# Recognizing a DUF4440 domain with an antibody Fv

A protein surface that mixes charged and nonpolar side chains poses a double problem. A binder must cover the nonpolar groups while compensating any nearby charge that it strips of water. The target here, a DUF4440 domain-containing protein from a Rhodospirillaceae bacterium, presents such a surface across helices, strands and loops.

Target sequence: MTRRDELVTEVVDLLARYQQAIETGTRDEIQTMVHLPVGYITEDDVQMRERYPFDPVKLREVTGFHHGKSEYDVIAVDETKAHIQITATRMRADDSPIEYVSAFYILQKRDGTWKIAAFSGIRTEA

Starting Fv sequence: VH: EVQLQQSGAEVVRSGASVKLSCTASGFSLTDSIMHWVKQRPEKGLEWIGWIVPGIGTIYVPKFQGKATMTADTSSNTAYLQLSSLTSEDTAVYYCNAEGIWGYDEYDYWGQGTLVTVSA VL: DIVMTQSQKFMSTSVGDRVSITCKASQNVPYYLAWYQQKPGQSPKLMIYSNSYRHTGVPDRFTGSGSGTDFTLTISNMQSEDLADYFCQQSLSGTITFGAGTKLELK

All structures and binding effects described here come from computation, and none has been measured. Antibody residues carry the prefix HC (heavy chain) or LC (light chain) and are numbered sequentially along each chain; unprefixed residues belong to the target. Each mutant is built on and compared with the baseline, the best design so far. The first baseline is the starting Fv, which has no reliably modelled binding position.

## HC W101E, HC Y103S and LC S93N

In the mutant combining HC W101E, HC Y103S and LC S93N, predicted recognition of the target is poorer. CDR-H3 trades two aromatic rings for polar groups, and CDR-L3 gains an amide. Neither design docks convincingly, so contacts cannot explain the decline.

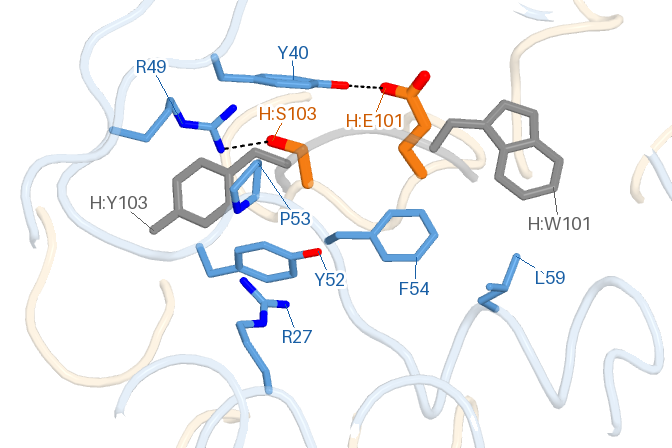
HC W101E and HC Y103S near target R27, Y40, P53 and F54, with old side chains gray, new ones orange and target residues blue. Each close-up shows one of several predicted models, with close polar atoms joined by dashes; the discussion ignores those that don't recur across predictions.

## HC G102K and LC Y31F

Binding after HC G102K and LC Y31F is predicted to be reduced. A flexible CDR-H3 glycine becomes a cation, and a CDR-L1 tyrosine loses its hydroxyl. No dependable complex emerges to show which matters.

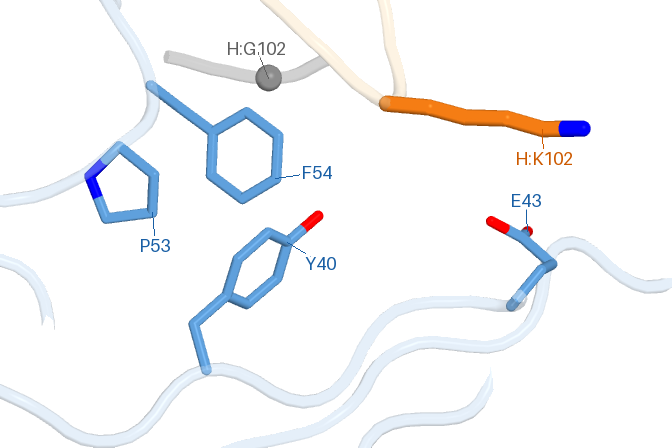
HC G102K near target Y40, E43, P53 and F54.

## HC I33R and LC S50P

For HC I33R with LC S50P, the computed affinity declines. Arginine puts a charge at a nonpolar CDR-H1 position, while proline restricts the CDR-L2 backbone. Either could be costly, but the placement of the Fv remains uncertain.

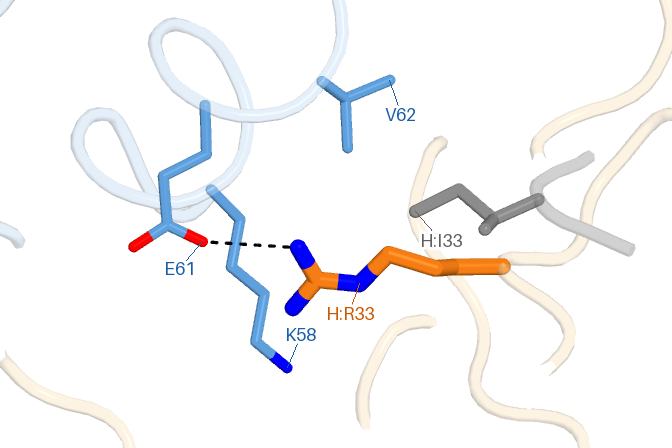
HC I33R near target K58, E61 and V62.

## LC Y32W and LC S50A

Together, LC Y32W and LC S50A decrease the expected affinity. Enlarging a CDR-L1 ring and removing a CDR-L2 hydroxyl makes the surface less polar, without producing a defined interface.

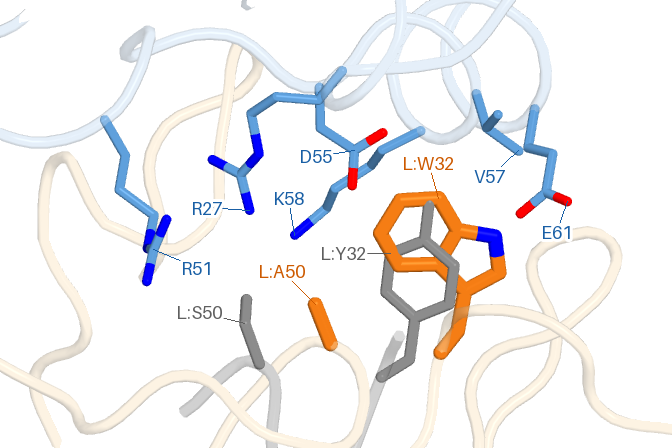
LC Y32W and LC S50A near target R27, R51, D55 and V57.

## LC Y31W and LC Y53N

With LC Y31W and LC Y53N, modelled recognition is poorer. CDR-L1 gains aromatic area and CDR-L2 loses it, and again there are no trustworthy contacts to interpret. The starting Fv remains the baseline.

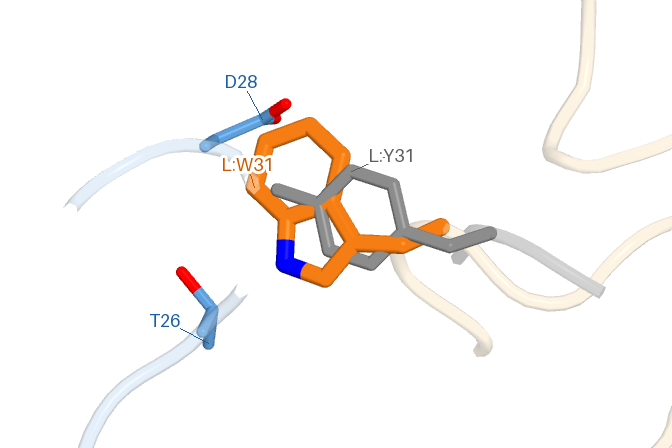
LC Y31W near target T26 and D28.

## HC G102R and HC Y103D

After HC G102R and HC Y103D, predicted binding is improved. A defined complex now appears, with these opposite CDR-H3 charges at the interface. HC R102 forms a salt bridge with E43, hydrogen-bonds to Y40 and lies against F54. HC D103 pairs with R27, rests against it and P53, and makes hydrogen bonds involving the backbone with R49 and P53.

Matching neighboring charges on the target plausibly fixes the loop in place. The earlier mutant with lysine at HC 102 did not dock, so a cation there is no guarantee, and neither substitution can be credited alone. Both enter the baseline.

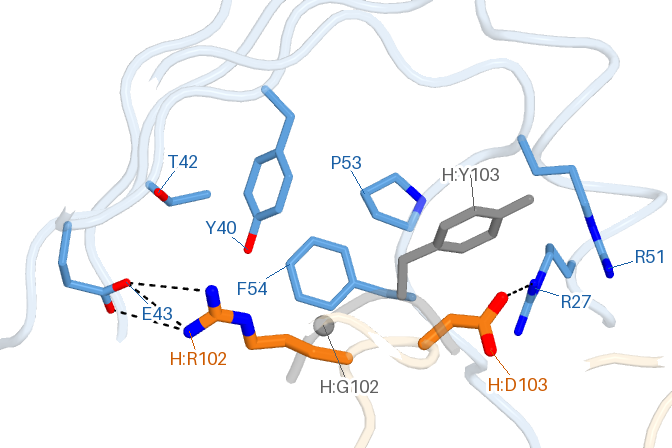
HC G102R and HC Y103D near target R27, Y40, E43, P53 and F54.

## HC E98L, LC Y53R and LC S93N

For HC E98L, LC Y53R and LC S93N together, the predicted affinity declines sharply. In the baseline, HC E98 forms a salt bridge with K58, LC Y53 lies against R51, and LC S93 only grazes E61. Leucine cannot pair with lysine, and the new arginine may repel R51. Either could explain why the mutant loses its defined position, and the baseline stands.

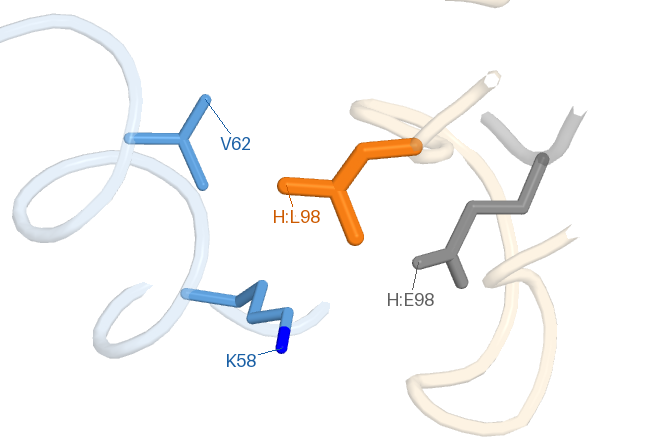
HC E98L near target K58 and V62.

## HC E98S and LC Y31F

Combining HC E98S with LC Y31F decreases the computed affinity. The complex again becomes uncertain. LC Y31 makes only a glancing contact with D28, whereas serine at HC 98 forfeits the salt bridge to K58. The missing carboxylate, shared with the preceding mutant, is the likelier cause. Neither substitution is kept.

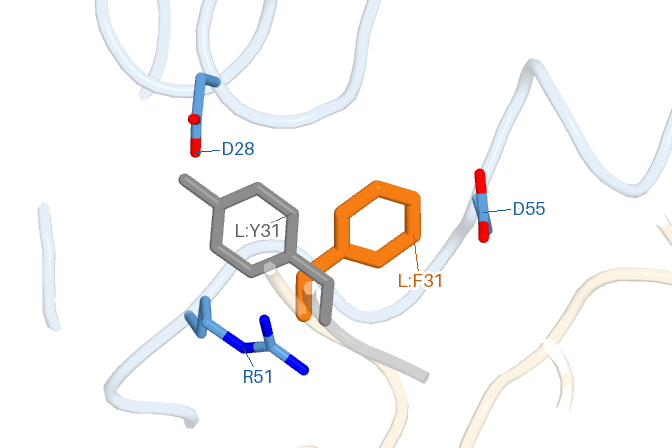
LC Y31F near target D28, R51 and D55.

## HC R102W and HC D103W

In the HC R102W and HC D103W mutant, expected recognition is poorer. Tryptophans cannot reproduce the salt bridges to E43 and R27, and no reliable docking remains. Extra aromatic area seems a poor exchange for these charges, although crowding may also contribute. The baseline is unchanged.

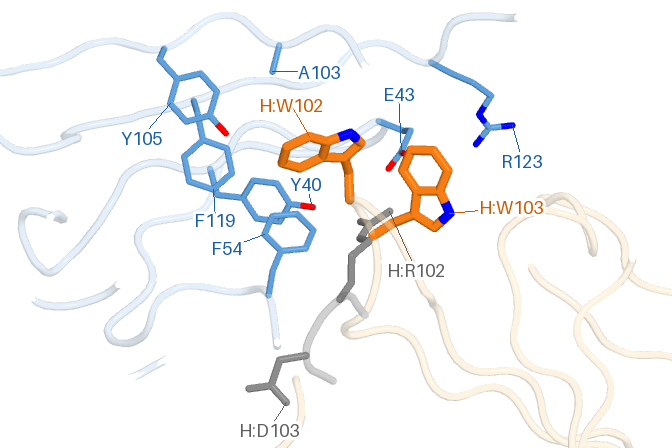
HC R102W and HC D103W, overlaid on the baseline's pose, near target Y40, E43, F54 and R123.

## HC E98D, HC I100K and LC Y31D

Binding after HC E98D, HC I100K and LC Y31D is predicted to be greatly improved. HC D98 keeps the salt bridge to K58 with a shorter side chain. HC K100 gives up the isoleucine's contact with V62 and makes a backbone hydrogen bond with K58, while HC G99 loses its own. LC D31 replaces the marginal contact with D28 by a salt bridge to R51.

Nearby, HC W101 exchanges packing against D55 and P56 for packing against K58, V62 and T63. The gain may reflect both the added ion pair and a better seat for this ring on the target helix. All three substitutions are carried forward, their separate contributions unresolved.

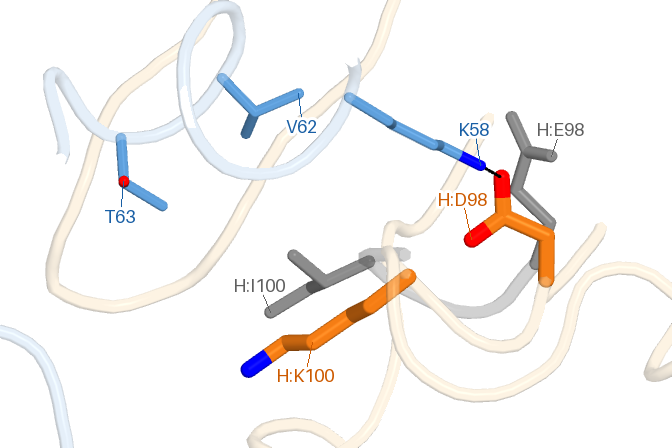
HC E98D and HC I100K near target K58, V62 and T63.

## HC S32Q, HC W101E and LC I96V

For HC S32Q, HC W101E and LC I96V combined, the modelled affinity falls steeply. The defined complex disappears. Neither HC S32 nor LC I96 touches the target consistently. HC W101, however, nestles among F54, K58, L59, V62, T63 and E99, with a hydrogen bond to E99 and another between its backbone and that of D55.

Glutamate would fill this largely nonpolar space poorly and bring like charge toward E99, making it the leading suspect. The baseline is retained.

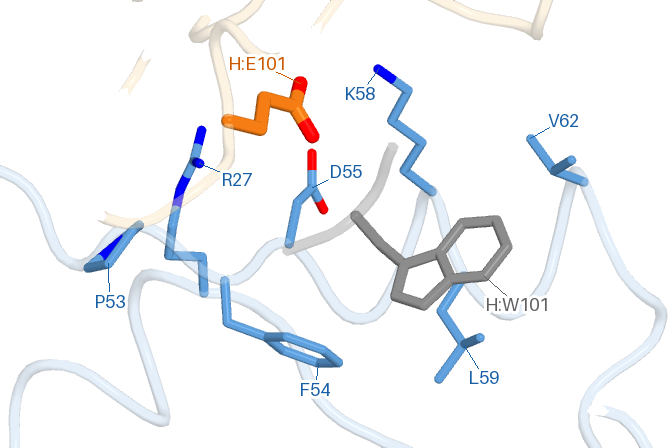
HC W101E, overlaid on the baseline's pose, near target F54, D55, K58, L59 and V62.

## HC E105N and LC Y32H

Together, HC E105N and LC Y32H increase the predicted affinity. In CDR-H3, HC N105 still lies against R49 but gives up the glutamate's salt bridge. The smaller ring of LC H32 preserves the hydrogen bond to D55 and shifts its packing from D55 to V57.

LC D31 gains a salt bridge to R27, and LC S50 a hydrogen bond to R51. Less favorably, HC D104 loses a backbone hydrogen bond with P53 and approaches the like charge of D55. Better light-chain contacts may outweigh these costs. This mutant becomes the baseline.

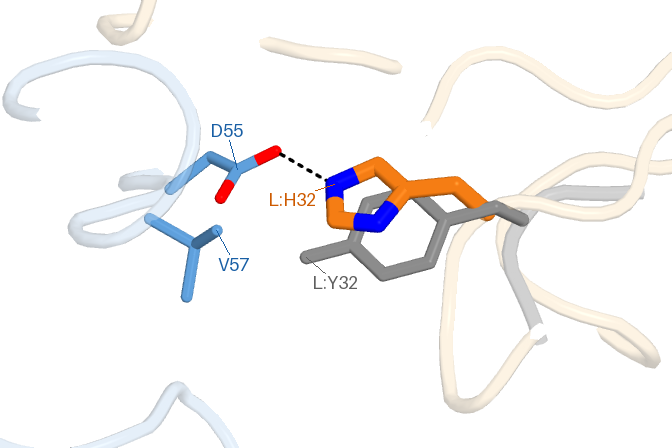
LC Y32H near target D55 and V57.

## HC I33V, HC W101E and LC H32Y

With HC I33V, HC W101E and LC H32Y, computed recognition is far poorer. The Fv no longer docks reliably. Valine shortens a side chain that touches V62, and tyrosine replaces the histidine beside D55 and V57, though earlier baselines accommodated it. Loss of the tryptophan's extensive packing is again the most plausible cause, but HC W101E is never tested alone. The baseline stands.

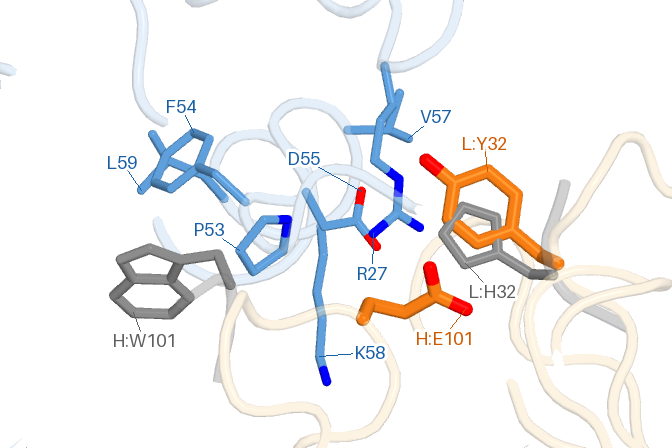
HC W101E and LC H32Y, overlaid on the baseline's pose, near target F54, D55, V57, K58 and L59.

## HC L29I and HC G99H

After HC L29I and HC G99H, predicted binding is greatly reduced. HC 29, in CDR-H1, makes no lasting target contact with either side chain. HC G99 makes none either, but histidine there forms a backbone hydrogen bond with K58 as HC K100 loses its own and pairs with E99.

HC W101 leaves K58 and V62 for I22, and HC I55 meets I98. Replacing glycine probably reshapes CDR-H3 and unseats the tryptophan, at a cost the new contacts do not repay. Neither substitution is kept.

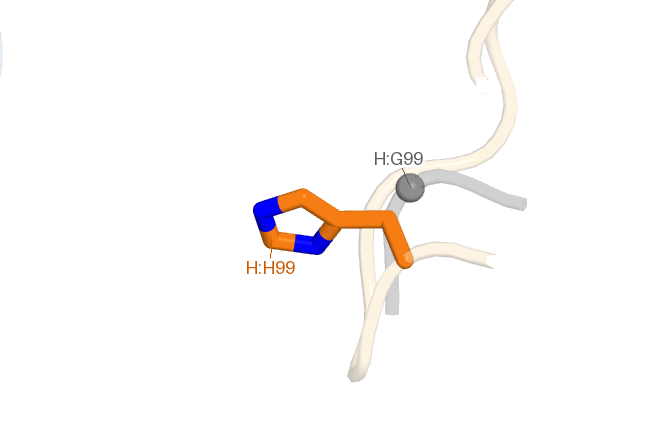
HC G99H, with no target residue close enough to be drawn.

## The resulting complex

The best design carries HC E98D, HC I100K, HC G102R, HC Y103D, HC E105N, LC Y31D and LC Y32H. Its interface is modelled with confidence, and it is predicted to bind far better than the starting Fv.

Final sequence: VH: EVQLQQSGAEVVRSGASVKLSCTASGFSLTDSIMHWVKQRPEKGLEWIGWIVPGIGTIYVPKFQGKATMTADTSSNTAYLQLSSLTSEDTAVYYCNADGKWRDDNYDYWGQGTLVTVSA VL: DIVMTQSQKFMSTSVGDRVSITCKASQNVPDHLAWYQQKPGQSPKLMIYSNSYRHTGVPDRFTGSGSGTDFTLTISNMQSEDLADYFCQQSLSGTITFGAGTKLELK

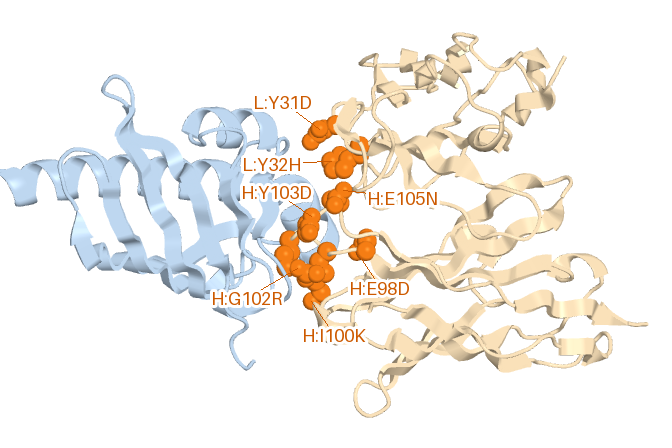
The whole final complex, with the target pale blue, the binder pale orange and side chains that differ from the start as orange spheres.

## What this target asks of a binder

The predictions favor a large aromatic side chain, HC W101, seated among F54, L59, V62 and their neighbors. HC I33, HC W50 and HC I55 extend the nonpolar cover over V62 and T63.

Around this center, they favor carboxylates facing the target's cations: HC D98 with K58, HC D103 with R49, HC D104 with R27, HC D31 with R123, and LC D31 with R27 and R51. Partners can shift as the design changes: HC D103 first pairs with R27, and HC R102 has no steady contact in the final model. Rings and hydrogen-bonding groups complete the rim, with LC H32 at D55 and LC Y49, LC S50 and LC Y53 around R51.

The changes to avoid, each inferred from combined substitutions, are glutamate at HC 101, loss of the acid at HC 98, paired tryptophans at HC 102 and HC 103, and bulk at HC 99. Added contacts appear useful only while the central tryptophan keeps its seat.